# Designing a minibinder against ferrous iron transport protein A

The target is ferrous iron transport protein A from Methanocorpusculum.

Target sequence: MQMTSQSVALDCIPCGSQATVVSLRHGAEITRRLLELGVTRGTHLTVLGKAPLGDPMFVRIRGCQIAMRIAEAGQISVVKDGVWTLAAVPAGHTVRVTEVLPDTGITSRLLELGVTKGSSIRILGAAPLGDPMTISVRGCQFAIRRHEAENILVELAA

Starting binder: GSPDYRMILEVPEEGSNNKYRGRAFISFEGKESELLMEFKNLPIKSEKELFKVMAKAWNKAEKKAEKEYEKYLKEQ

Nothing here was measured at the bench: every structure and every effect on binding is a model's prediction.

## Round 1: L9R

L9R yields a binder predicted to hold the target more loosely than the starting design, our baseline. The change puts a long, charged side chain on the binder's first strand. Neither version can be placed reliably on the target, so there are no trustworthy contacts to explain the drop. L9 stays.

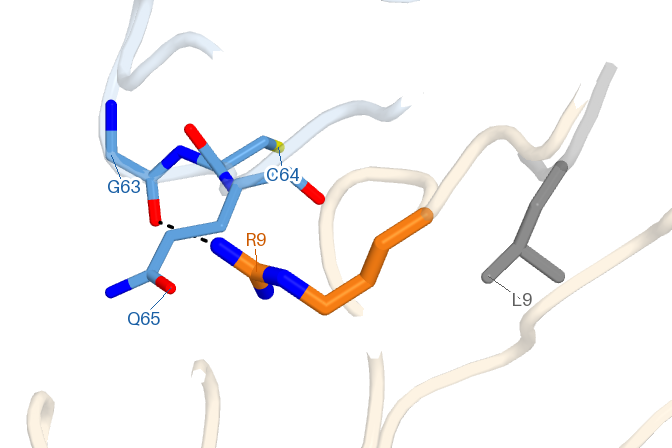
L9R near target G63, C64 and Q65, with the old binder overlaid on the new pose, the old side chain gray, the new one orange and target residues blue. Dashes in these pictures mark polar contacts in a single prediction; only those that persist from model to model count as bonds in the text.

## Round 2: E29Q+A55P

The modelled interface after E29Q+A55P is plausibly less stable. The binder loses a charge in a loop and gains a proline in its first helix, where it could disrupt backbone hydrogen bonding. The pose remains uncertain and the effects cannot be separated. Both changes are dropped.

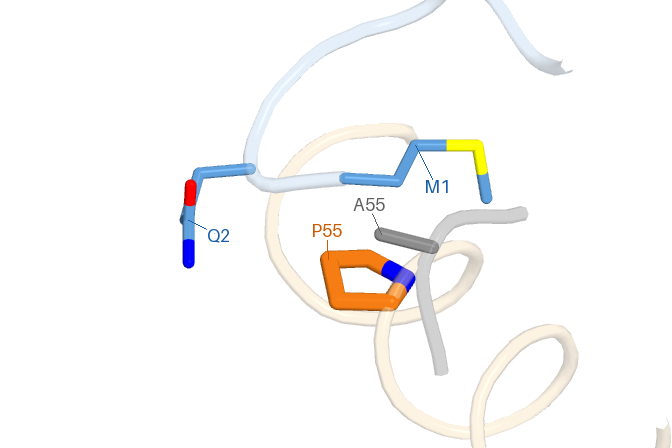
A55P near target M1 and Q2, with the old binder overlaid on the new pose.

## Round 3: F51L

For F51L, predicted binding is much higher. The binder now has a well-defined pose, in which L51, on its helix, rests against L48 and F58 on the target's strands. Leucine keeps the position hydrophobic but is smaller than phenylalanine, which may let the helix settle onto this patch. F51L becomes the baseline.

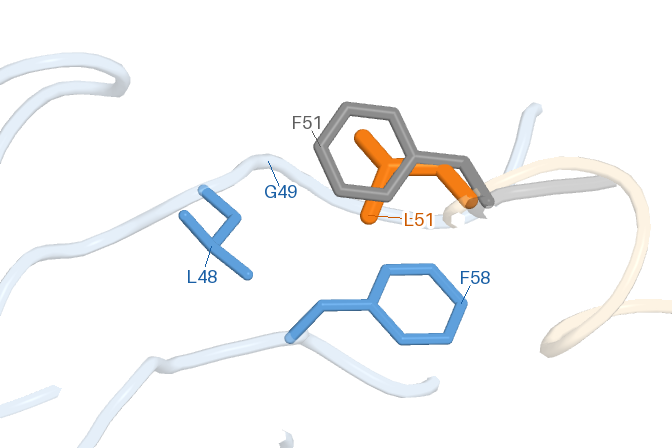
F51L with target L48, G49 and F58.

## Round 4: R6F

Judged against the baseline, the R6F variant's predicted hold is much firmer. R6, on the binder's first strand, made a salt bridge with target E72. Phenylalanine gives that up but still touches E72, and it also lies against target E29, I30 and R33. The ring probably gains by covering I30 and the aliphatic stems of the charged residues. Elsewhere, binder P3 meets target R69 and binder V11 meets target Q65. R6F is carried forward.

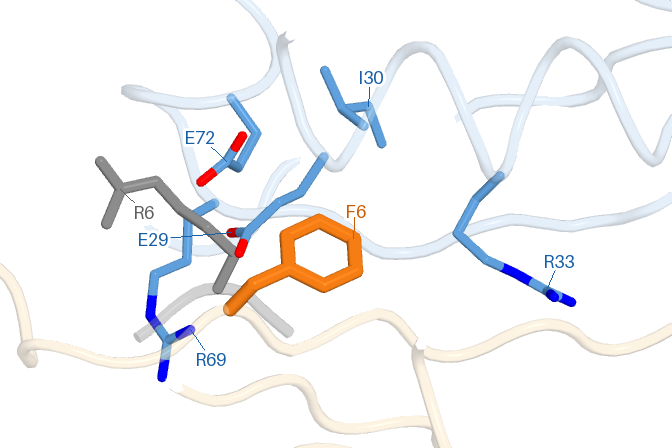
R6F with target E29, I30, R33, R69 and E72.

## Round 5: A55L+W58F

Here's what A55L+W58F does: it leaves predicted affinity about unchanged. Both positions lie on the binder's helix. A55 only grazed target F58, whereas leucine fills out against target A51, P56 and F58. At binder position 58, phenylalanine keeps tryptophan's contacts with target P56 and A67 but loses M68 and R69. A gain and a loss may be cancelling. The baseline stands.

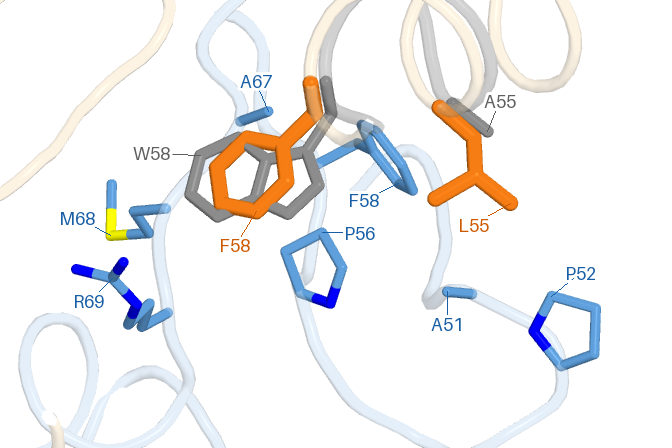
A55L+W58F with target A51, P52, P56, F58, A67, M68 and R69.

## Round 6: L9Y+S33Q

L9Y+S33Q yields a far looser binder in the model. Like L9, binder Y9 lies against target A67 and pairs with it through a backbone hydrogen bond. Binder Q33, in a loop, only brushes target E29 and R33, much as serine brushed R33. Binder V11 loses its packing with target Q65, but these small differences hardly explain so large a drop, and neither change can be singled out. Both are discarded.

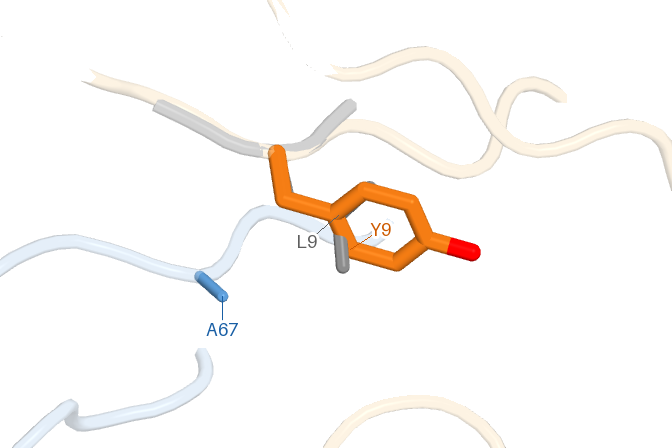
L9Y with target A67.

## Round 7: W58F

With W58F alone, the predicted interface is much less stable. The smaller ring still reaches target P56, A67, M68 and R69, so the identity of its neighbours does not explain the loss; tryptophan may simply cover them more fully. Elsewhere, binder Y5 gains a hydrogen bond to target R69 and binder E13 a salt bridge with target R60, while binder I8 and V11 lose packing with target R33 and Q65, respectively. The comparison suggests that A55L was compensating in round 5. W58 stays.

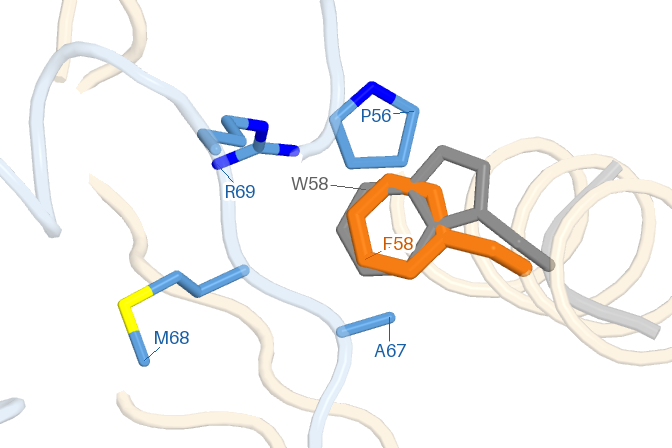
W58F with target P56, A67, M68 and R69.

## Round 8: F6K

For F6K, computed binding is lower. Lysine restores the salt bridge with target E72 but abandons target E29, I30 and R33, and binder V11 again loses its packing with target Q65. As with arginine, an exposed ion pair seems a poor substitute for the surface a ring covers. F6 is retained.

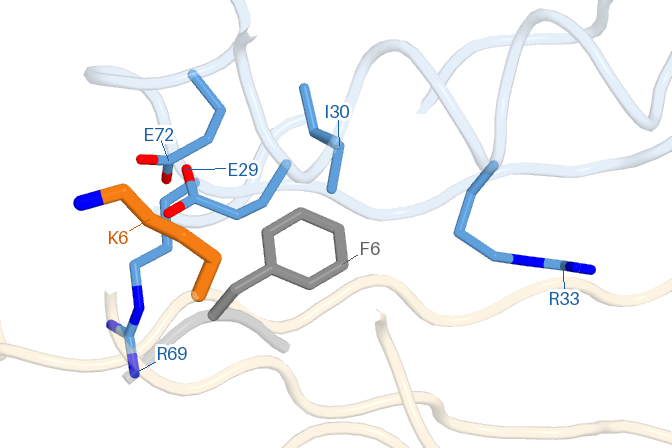
F6K with target E29, I30, R33, R69 and E72.

## Round 9: L50F

Against the baseline, L50F has a looser predicted hold. Binder L50, on the helix, leans on target Q65. Phenylalanine keeps that contact and adds target L48, but binder M54 loses target I66 and binder V11 loses its packing with Q65. The extra bulk may be nudging neighbouring residues off the target. L50 stays.

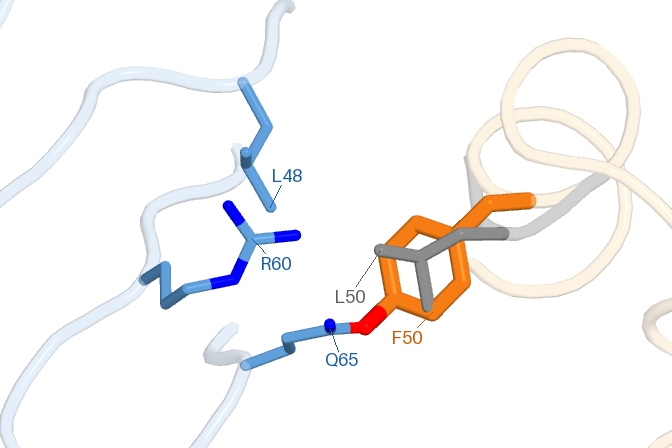
L50F with target L48, R60 and Q65.

## Round 10: S33E

S33E keeps predicted affinity essentially where it was. Serine in this binder loop hardly reached target R33; glutamate lies against it and forms a salt bridge with target R32. The charges are complementary, but an exposed pair may do little more than repay the cost of shedding water and ordering flexible side chains. The change is not kept.

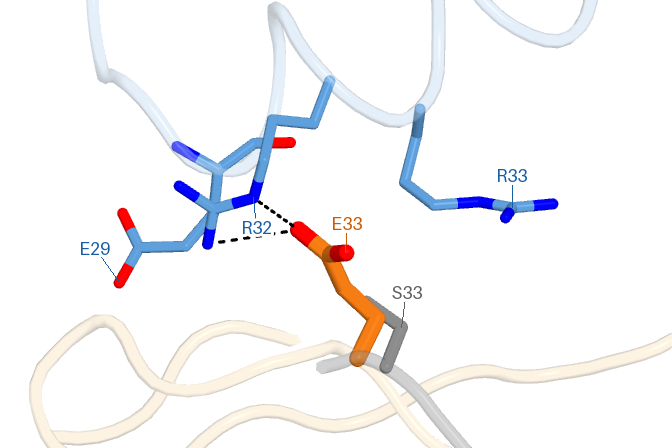
S33E with target E29, R32 and R33.

## Round 11: I8L

I8L yields a binder predicted to be equivalent to the baseline. On the binder's first strand, I8 fits against target I30, R33 and I66. Leucine keeps these and adds target M68. The site appears to accept either shape of aliphatic side chain, with no evident reward for the extra contact. I8 remains.

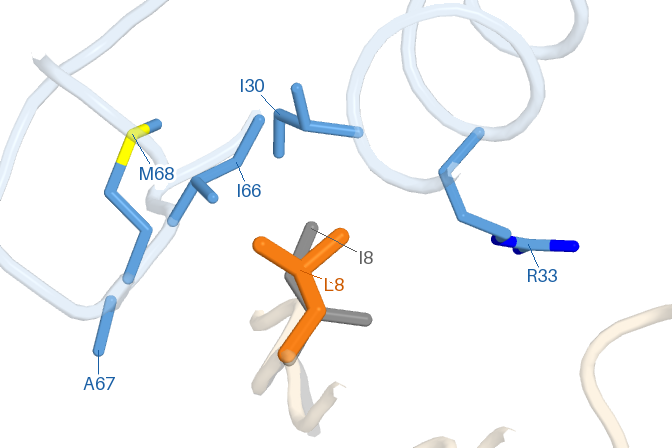
I8L with target I30, R33, I66, A67 and M68.

## Round 12: F6I

After F6I, the modelled interface is plausibly less stable. Isoleucine touches target E29 and E72 but falls short of I30 and R33, which arginine and lysine also missed. Hydrophobicity alone therefore seems insufficient here, and the breadth of the ring probably matters. F6 stays.

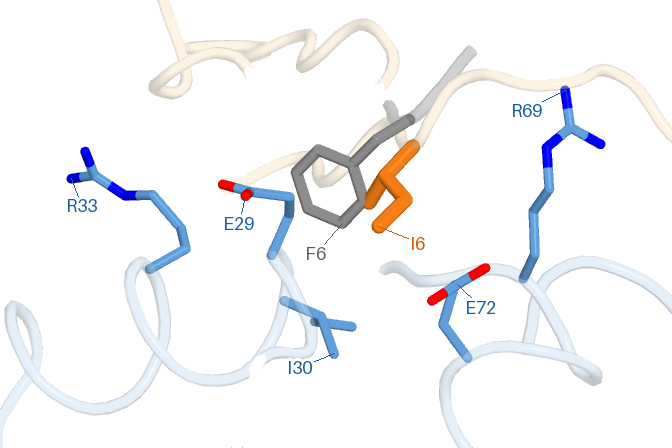
F6I with target E29, I30, R33, R69 and E72.

## Round 13: E13N

For E13N, predicted binding is steady. E13, on the binder's first strand, only skimmed target G63. With asparagine, the position hydrogen bonds to the G63 backbone and to target Q65, while binder V11 loses its packing with Q65. The new bonds may largely replace bonds to water, leaving little net gain. The baseline is unchanged.

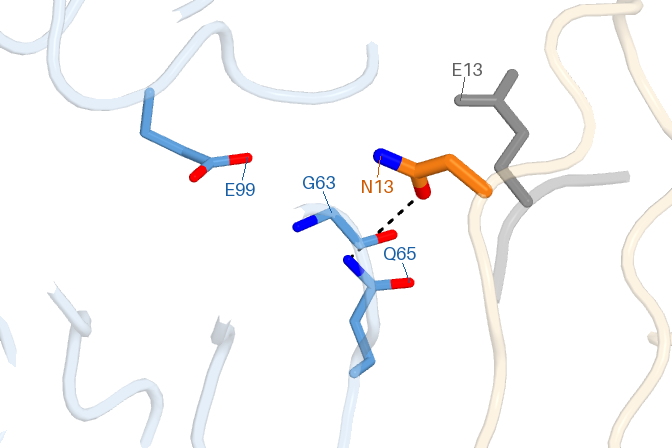
E13N with target G63, Q65 and E99, with the old binder overlaid on the new pose.

## Round 14: P12K+A55L

Judged against the baseline, P12K+A55L has a firmer predicted hold. Binder L55 nestles against target A51 and F58, where alanine scarcely reached F58. On the binder's first strand, P12 rested on target C64, while lysine makes only glancing contact with target G63, C64 and Q65. Elsewhere, binder E10 meets target I66 and binder S33 gains a backbone hydrogen bond to target E29, though binder V11 loses its packing with Q65.

Better filling at position 55 would agree with rounds 5 and 7, but removing a proline could also help the strand's geometry, so the credit cannot be divided. Both changes enter the baseline.

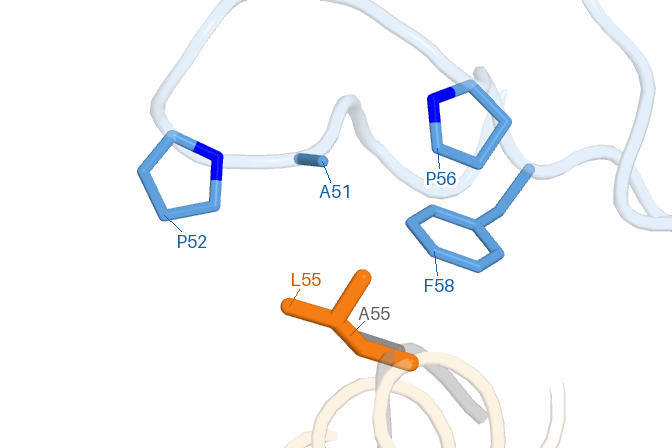
A55L with target A51, P52, P56 and F58.

## Round 15: L55M

L55M leaves computed affinity about the same. Methionine keeps leucine's contacts with target A51 and F58 and extends to target P56. Either medium-sized hydrophobic side chain seems to fill this space adequately. L55 is retained.

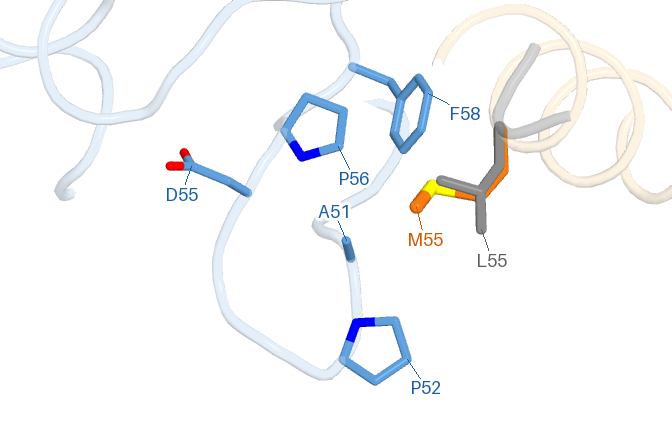
L55M with target A51, P52, D55, P56 and F58.

## Round 16: I8V+E47D

I8V+E47D yields a binder that the model rates about level with the baseline. Binder I8 sat against target R33 and I66, whereas valine only grazes these and target I30, A67 and M68. On the binder's helix, D47 preserves the salt bridge that E47 made with target R60. Binder G30 gains a backbone hydrogen bond to target E29 as binder S33 loses its bonds there, and binder E10 leaves target I66. The shorter side chains appear tolerated together, but neither is adopted.

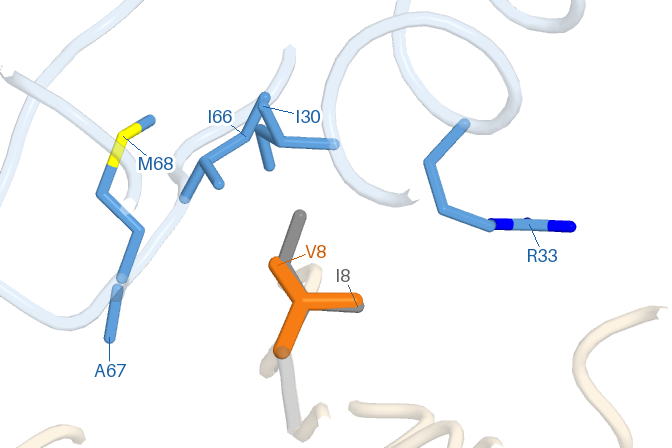
I8V with target I30, R33, I66, A67 and M68.

## Round 17: L9Q+L51E

The predicted interface after L9Q+L51E is far less stable, and the binder no longer has a dependable pose. Binder L9 had paired with and rested on target A67, while binder L51 covered target L48 and F58. A carboxylate on that hydrophobic patch is a likely problem, given how sensitive position 51 was in round 3, but glutamine at position 9 may contribute too. Both changes are rejected.

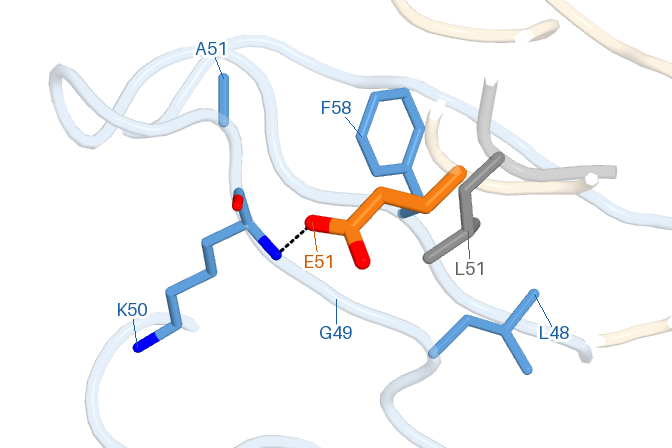
L51E with target L48, G49, K50, A51 and F58.

## The final design

The best design is the one from round 14, carrying R6F+P12K+F51L+A55L. It is predicted to bind far better than the starting design, with a confidently modelled interface.

Final binder: GSPDYFMILEVKEEGSNNKYRGRAFISFEGKESELLMEFKNLPIKSEKELLKVMLKAWNKAEKKAEKEYEKYLKEQ

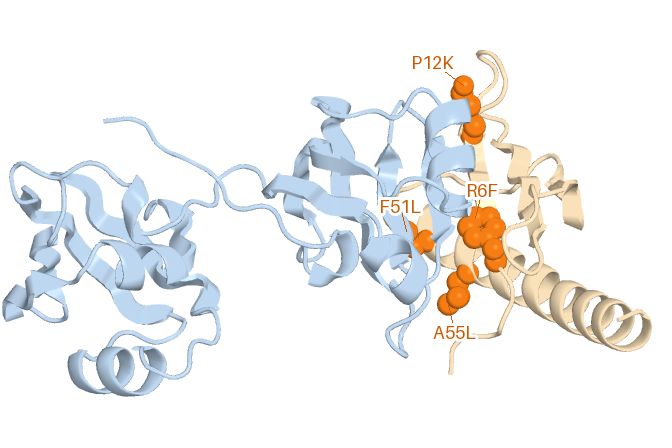
The whole final complex, with the target pale blue, the binder pale orange and the side chains that differ from the start as orange spheres.

## What this target wants

The predictions favor a binder that lays a strand alongside the target's own, with binder L9 and V11 making backbone hydrogen bonds to target A67 and Q65. On that strand, position 6 does best with phenylalanine spanning target E29, I30, R33 and E72; arginine, lysine and isoleucine all fare worse. Position 8, near target I66, tolerates several aliphatic residues. Leucine is the safest choice at position 9, although its replacements were tried only alongside other changes or without a reliable pose.

On the binder's helix, the predictions favor closely fitted hydrophobic residues: leucine at 51 against target L48 and F58, leucine or methionine at 55 against target A51 and F58, and tryptophan at 58 over target P56 and A67 to R69. Binder L50 and M54 complete this face. Phenylalanine is best avoided at 50, 51 and 58, as is, probably, a charge at 51.

Binder E10, E47 and E62 form salt bridges with target R33, R60 and R69, respectively, but adding polar contacts at binder positions 13 and 33 brings no predicted gain. The models mainly reward side chains of the right size and shape on the target's nonpolar surfaces.